The binder, a nanobody, covers a patch of helices and loops on general stress protein CsbD from a Betaproteobacteria bacterium. Arginines lie there alongside aromatic, aliphatic and polar side chains. Every structure and binding verdict here is a prediction from a modelled interface, not a measurement.

Target sequence: MEWHRIAGDWQHFKGNALRHWRRLTAEQVDAIAGKRAELASEIQQAYRLSSEQAEKQLTAWQQAQKERQPLK

Starting nanobody: EVQLLESGGGLVQPGGSLRLSCAASGRTISNFIMAWFRQAPGKERELVSEITSGGSTKYADSVKGRFTISRDNSKNTLYLQMNSLKPEDTAVYYCNALKISAAPLEDYWGQGTLVTVSS

Predicted structure:
């Protein structure tokens, strides 16, 4: 999924981020406001990752995200 | 898969001491970054202390000089020695095991042990 879609529905996707990165707080993720570089920086700091490692984790998470769709 | 089980919580008077333990099972934790987090009622969870596989430690400012994190890899166990306890230390304490070498990273949490500091 392209990042502009995630950023455009951050209220939904921030919940996915919090469930995935349990070291992050709701306040930290809210403050990100859909900015990819800020989420990468928070992951890097919370998990003691290099910038390269944080980018790999975030890219994998981004690629796993799916649009909200009716089950009907 | 790693299971983490905390113990050693309880009720203690201000100025007292407790030693928390976190027994890990399923896999050895020798290559994990281990940590203690705590969550007080009505507050967000916060990092208390962390120890790397190489033995490097980190402490929250509020606990420096009073708490000591340690690990015993032969017992697959993490410890937190808590001295000079204050009412502000009242919280559920969680054990965390982190391995960052995998993609996705491995992040395990225990269910927590309650520490109450009250007269």
């Amino acid at each position: 999924m392209e990042w502009h879609r995630i950023a455009g529905d951050w209220q939904h996707f921030k919940g996915n981020a919090l469930r995935h990165w349990r070291r992050l707080t709701a306040e930290q993720v809210d403050a990100i406001a859909g900015k990819r570089a800020e989420l990468a920086s928070e992951i890097q700091q919370a998990y003691r990752l290099s910038s390269e490692q944080a980018e790999k984790q975030l890219t994998a998470w981004q690629q796993a995200q799916k649009e909200r769709q009716p089950l009907k | 898969e790693v299971q983490l089980l905390e113990s050693g919580g309880g009720l203690v008077q201000p100025g007292g001491s407790l030693r928390l333990s976190c027994a890990a099972s399923g896999r050895t934790i020798s290559n994990f970054i281990m940590a203690w987090f705590r969550q007080a009622p009505g507050k967000e969870r916060e990092l208390v202390s962390e120890i790397t596989s190489g033995g490097s430690t980190k402490y929250a400012d509020s606990v420096k000089g009073r708490f000591t994190i340690s690990r015993d890899n032969s017992k697959n166990t993490l410890y937190l020695q808590m001295n000079s306890l204050k009412p502000e230390d009242t919280a559920v304490y969680y054990c965390n095991a982190l391995k960052i070498s995998a993609a996705p990273l491995e992040d395990y949490w225990g269910q927590g042990t309650l520490v109450t500091v009250s007269s």

Numbering is sequential along each chain rather than by an antibody scheme. Each variant mutates the incumbent, the best binder so far.

## Positions 50, 96 and 98

The binder's E50 forms salt bridges with target R23 and R48, its N96 hydrogen-bonds to R23, and its L98 rests against target Y47. Do E50→D, N96→R and L98→I improve predicted binding?

No, they make it far worse, and the model cannot place the binder reliably. An arginine at 96 may repel target R23, though any of the mutations could contribute.

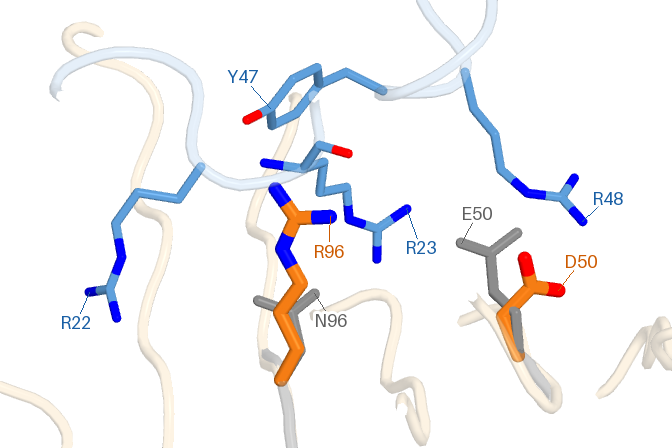
E50→D and N96→R overlaid on the earlier pose near target R22, R23, Y47 and R48, with old side chains gray, new ones orange and target residues blue. These views use one predicted model apiece and draw its polar contacts as dashes; the discussion ignores those that don't recur across predictions.

## Charges in CDR3

Binder leucines 98 and 105 both contact target Y47, and L105 also meets Q57. In which direction do L98→E and L105→K push predicted binding?

Downward. The pose shifts: E98 pairs with target R22, while K105 hydrogen-bonds to the backbone of H20 but lies near R22's like charge. The new salt bridge apparently cannot replace nonpolar packing on the tyrosine.

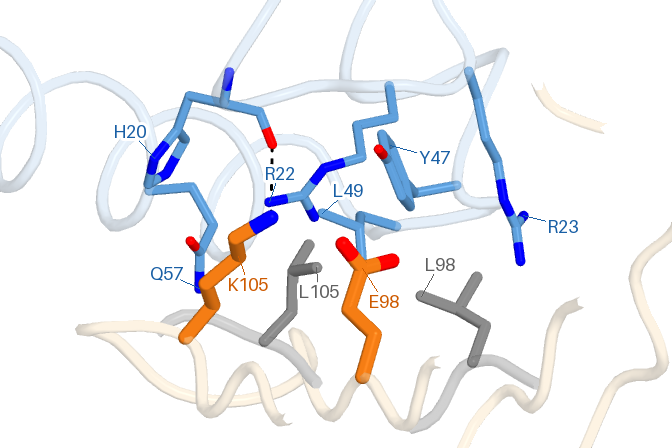
L105→K and L98→E with target H20, R22, R23, Y47, L49 and Q57.

## Branched side chains

Alongside those leucines, the binder's A102 makes a backbone hydrogen bond to target Q57. Is the nanobody a worse predicted binder after L98→I, A102→T and L105→T?

Yes, far worse, with no dependable placement. All the replacements branch close to the backbone, which may distort the loop or spoil its fit against target Y47.

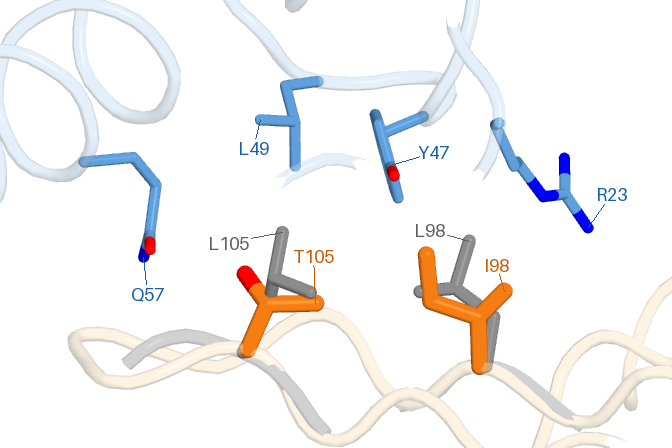
L105→T and L98→I overlaid on the earlier pose, with target R23, Y47, L49 and Q57.

## Positions 33, 103 and 105

Binder I33 grazes target R48, A103 grazes Q57, and L105 lies against Y47 and Q57. Do I33→E, A103→N and L105→T bring about stronger predicted binding?

No, it weakens greatly, and the pose becomes uncertain. T105 recurs, suggesting that a short polar residue covers target Y47 poorly, but it is never tested alone.

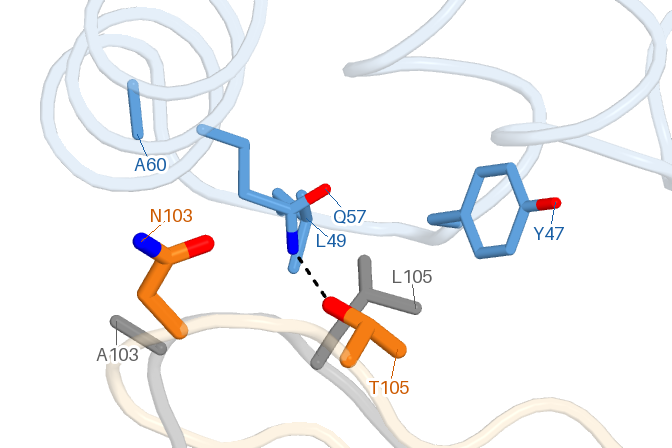
L105→T and A103→N with target Y47, L49, Q57 and A60.

## Charges in CDR1 and CDR2

The binder's I33 and T52 each brush target R48. Should I33→E and T52→R be avoided?

Together, yes: predicted binding drops. E33 finds no lasting partner, and R52 puts positive charge beside target R48, plausibly adding repulsion without compensation.

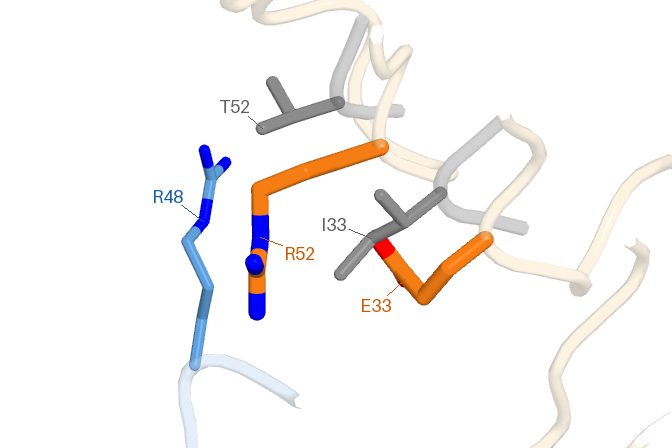
T52→R and I33→E with target R48.

## Positions 50 and 58

Binder E50 bridges target R23 and R48, while K58 sits near R48's like charge. After E50→D and K58→R, is the nanobody predicted to bind more or less avidly?

More avidly, it seems, and this variant becomes the incumbent. D50 keeps both salt bridges. R58 packs against target R48 and hydrogen-bonds to the backbone of target Q45 and A46, while binder E44 and T52 also gain contacts. Arginine's flat, donor-rich tip may offset the nearby positive charges, though the mutations share the credit.

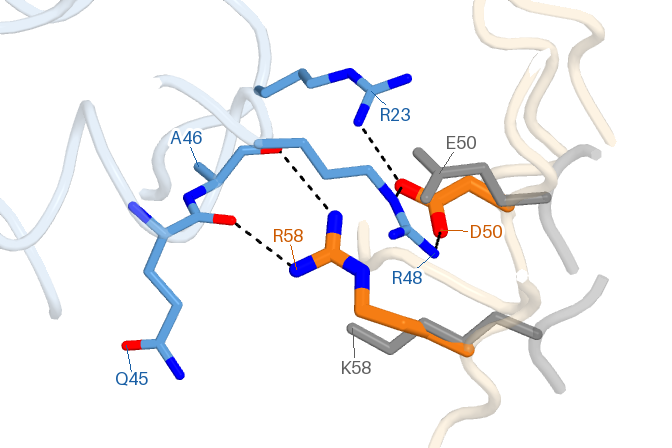
K58→R and E50→D with target R23, Q45, A46 and R48.

## Positions 32, 105 and 107

Binder F32 has no stable contact, L105 leans on target Y47 and Q57, and D107 skims R22 and Y47. Do F32→Y, L105→M and D107→E improve predicted binding?

No, they make it worse. Y32 stays unengaged, M105 adds target L49 to its partners, and E107 forms a salt bridge with R23. These contacts look favorable and do not explain the loss.

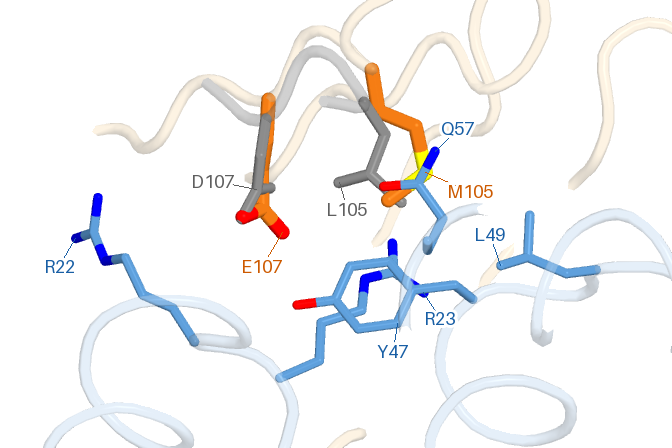
L105→M and D107→E with target R22, R23, Y47, L49 and Q57.

## Positions 105 and 107

The binder again starts with L105 against target Y47 and Q57, and D107 at the fringe. In which direction do L105→M and D107→E alone push predicted binding?

Steeply downward. M105 keeps leucine's partners, E107 only brushes target R22, R23 and Y47, and binder S56 loses a backbone hydrogen bond to R48. Y32 apparently softened the previous loss, for reasons the contacts do not reveal.

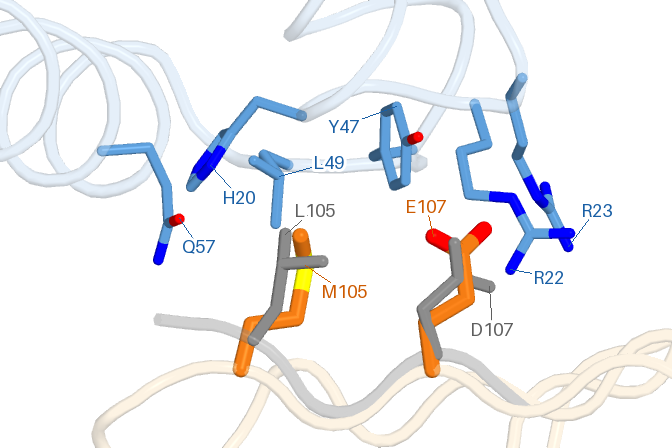
L105→M and D107→E with target H20, R22, R23, Y47, L49 and Q57.

## Positions 33, 104 and 105

The incumbent's I33 now packs against target R48, P104 grazes Q57, and L105 contacts Y47 and Q57. Is the nanobody a worse predicted binder after I33→T, P104→M and L105→M?

No, it is predicted to bind better and becomes the incumbent. M105 lies against target H20, W21 and Y47, an aromatic surface suited to flexible, nonpolar methionine. Binder A103 and M104 make backbone hydrogen bonds to target Q57, perhaps because removing proline frees the loop. T33 merely brushes target R23, while binder S56 gains a bond to R48. M105 also appeared in losing variants, so credit belongs to the combination.

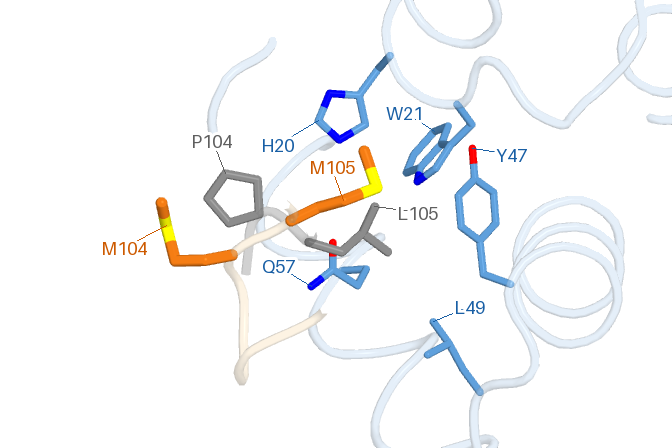
L105→M and P104→M with target H20, W21, Y47, L49 and Q57.

## Positions 56 and 104

Binder S56 hydrogen-bonds to target R48, and M104 makes its backbone bond to Q57. Do S56→D and M104→N bring about stronger predicted binding?

No; it roughly matches the incumbent, which stays. N104 keeps the backbone bond, suggesting that methionine itself is dispensable there. D56 hardly reaches target R48, but binder D50 regains packing against it, possibly compensating.

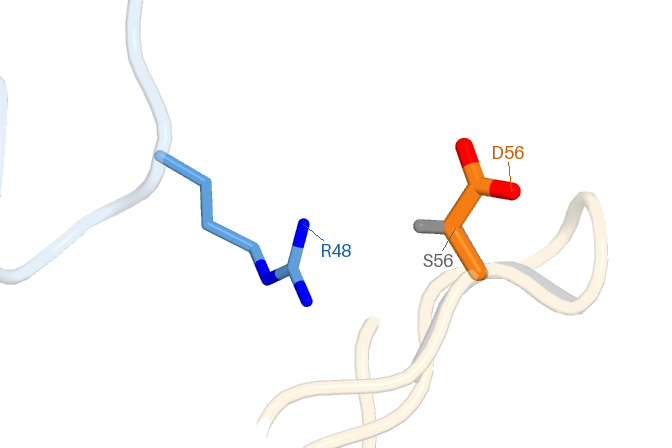
S56→D with target R48.

## Larger residues in CDR1 and CDR2

Binder T33 and A35 lightly touch target R23, and T52 rests against R48. Should T33→W, A35→Q and T52→Y be avoided?

As a set, yes: predicted binding plunges, and no trustworthy pose emerges. The bulkier side chains probably crowd the space that the target's arginines occupy.

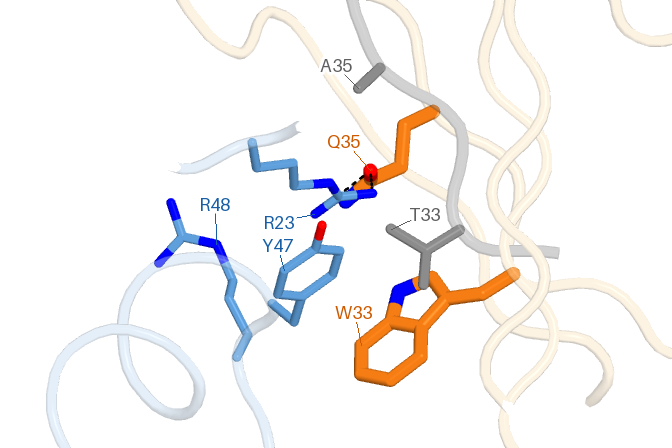
T33→W and A35→Q with target R23, Y47 and R48.

## Positions 102, 103 and 107

Binder A102 and A103 make backbone bonds to target Q57, while D107 skims H20 and R22. After A102→G, A103→L and D107→N, is predicted binding more or less avid?

Much less avid, it seems. G102 keeps its bond and N107 stays peripheral. L103 packs against target K56 and A60, but binder residues 103 and 104 lose their bonds to Q57, and M105 leaves target W21. The leucine may pull the loop out of position.

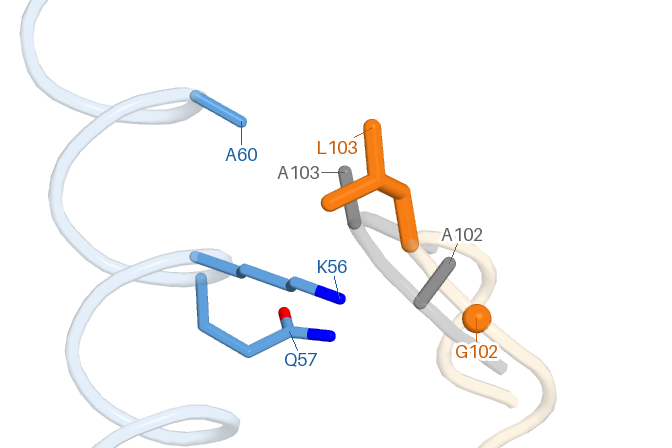
A103→L and A102→G with target K56, Q57 and A60.

## Neutral polar residues

Binder D50 bridges target R23 and R48, R58 engages Q45, A46 and R48, and A103 bonds to Q57. Do D50→S, R58→N and A103→S improve predicted binding?

No, they make it far worse. S50 has no steady partner, N58 only grazes target R48, and S103 brushes Q57 and A60. Losing both the salt bridges and R58's hydrogen bonds is the likely cause.

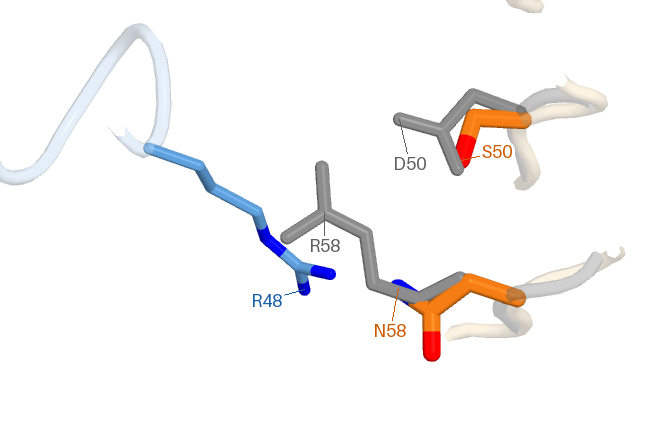
R58→N and D50→S with target R48, the old binder overlaid on the new pose.

## Positions 96 and 107

The binder's N96 hydrogen-bonds to target R23, and D107 lies loosely by H20 and R22. In which direction do N96→S and D107→G push predicted binding?

Sharply downward, leaving the placement uncertain. Serine may be too short to reach target R23, and glycine could loosen the base of CDR3.

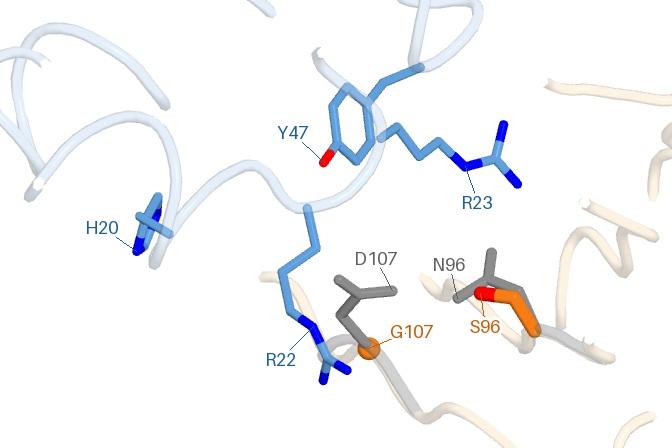
N96→S and D107→G overlaid on the earlier pose, with target H20, R22, R23 and Y47.

## Positions 50 and 98

Binder D50 pairs with target R23 and R48, and L98 contacts Y47. Is the nanobody a worse predicted binder after D50→Y and L98→A?

Yes, far worse, and the model settles on no convincing complex. Tyrosine cannot form salt bridges and alanine offers little packing surface, so both contacts probably suffer.

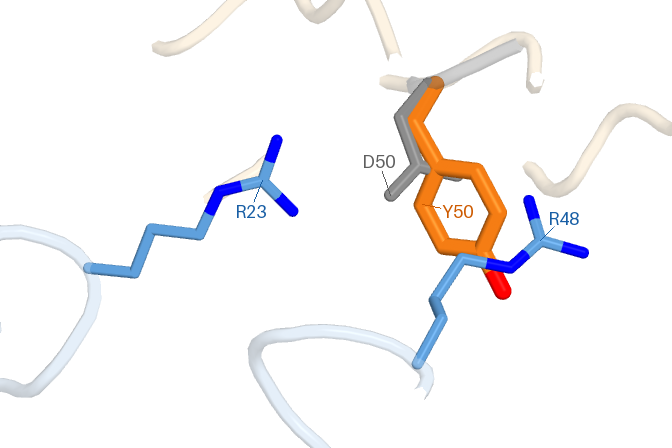
D50→Y overlaid on the earlier pose, with target R23 and R48.

## Positions 35 and 107

Binder A35 just reaches target R23, and D107 skirts H20 and R22. Do A35→L and D107→E bring about stronger predicted binding?

No, it weakens greatly, without a reliable pose. Leucine may crowd target R23. Every variant replacing D107 has also lost, hinting at a role its sparse contacts do not show.

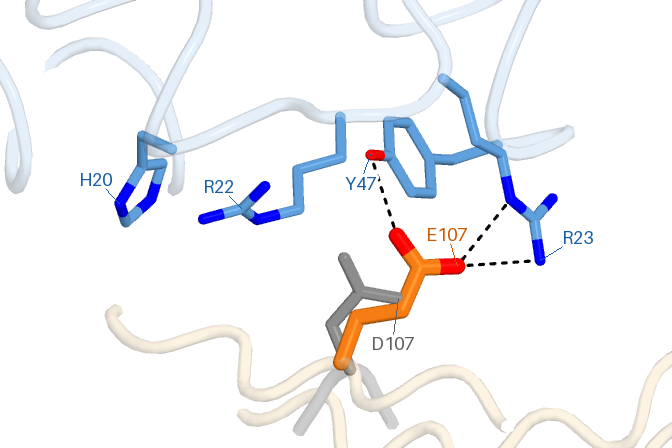
D107→E with target H20, R22, R23 and Y47.

## Positions 57 and 103

The binder's T57 grazes target R48, and its A103 makes a backbone bond to target Q57. Should T57→Q and A103→K be avoided?

Together, yes: predicted binding falls. The new glutamine remains marginal. K103 loses the bond and only brushes target K56 and Q57, while binder I100 slips off that target glutamine. As with leucine and serine, replacing alanine here seems to disturb the loop's seating.

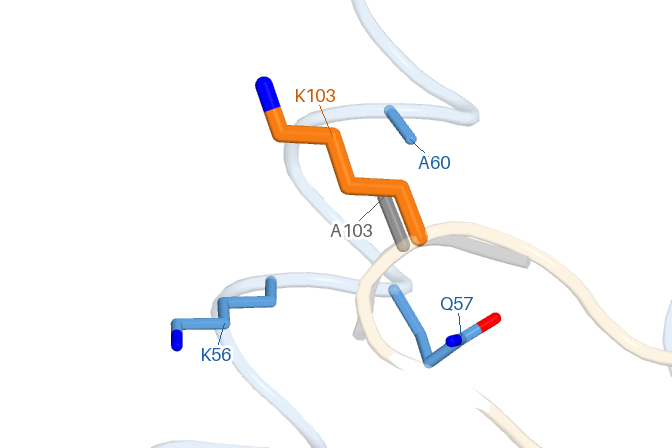
A103→K with target K56, Q57 and A60.

## Positions 58, 100 and 102

Binder R58 engages target Q45, A46 and R48, I100 lies against L49 and Q57, and A102 bonds to Q57. After R58→F, I100→W and A102→N, is predicted binding more or less avid?

Far less avid, it seems, and the pose is doubtful. Phenylalanine cannot donate arginine's hydrogen bonds, and tryptophan may be too large at 100.

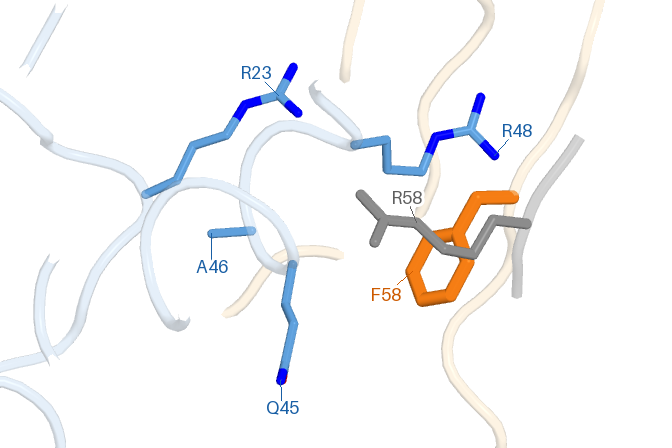
R58→F overlaid on no additional structure, with target R23, Q45, A46 and R48.

## What this target wants

The best design carries I33→T, E50→D, K58→R, P104→M and L105→M. Its modelled interface is confident, and it is predicted to bind far better than the start.

Final nanobody: EVQLLESGGGLVQPGGSLRLSCAASGRTISNFTMAWFRQAPGKERELVSDITSGGSTRYADSVKGRFTISRDNSKNTLYLQMNSLKPEDTAVYYCNALKISAAMMEDYWGQGTLVTVSS

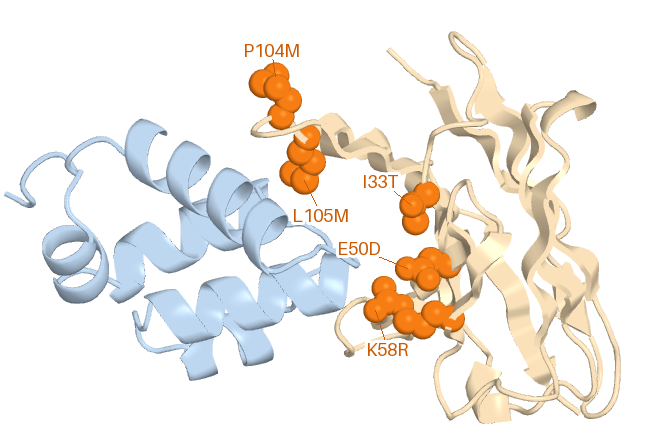
The final complex, with the target pale blue, the binder pale orange and side chains that differ from the start as orange spheres.

The predictions favor an acid at binder position 50 to bridge target R23 and R48, with N96 also bonding to R23. They favor arginine at 58, reaching the backbone of target Q45 and A46. Framework residues complete this side: binder F37, E44 and W109 contact the target stretch from R22 to E27.

In CDR3 they favor nonpolar side chains: binder L98 on target Y47, I100 on L49 and Q57, and M105 on H20, W21 and Y47. Binder residues 102 to 104 hold target Q57 through their backbone, with alanine preferred at 102 and 103 and either methionine or asparagine tolerated at 104.

They disfavor bulk at binder positions 33, 35 and 52, charge at 98 or 105, losing the acid at 50, and replacing N96 or D107. Because these mutations all came in groups, that advice is firmer for combinations than for any single residue.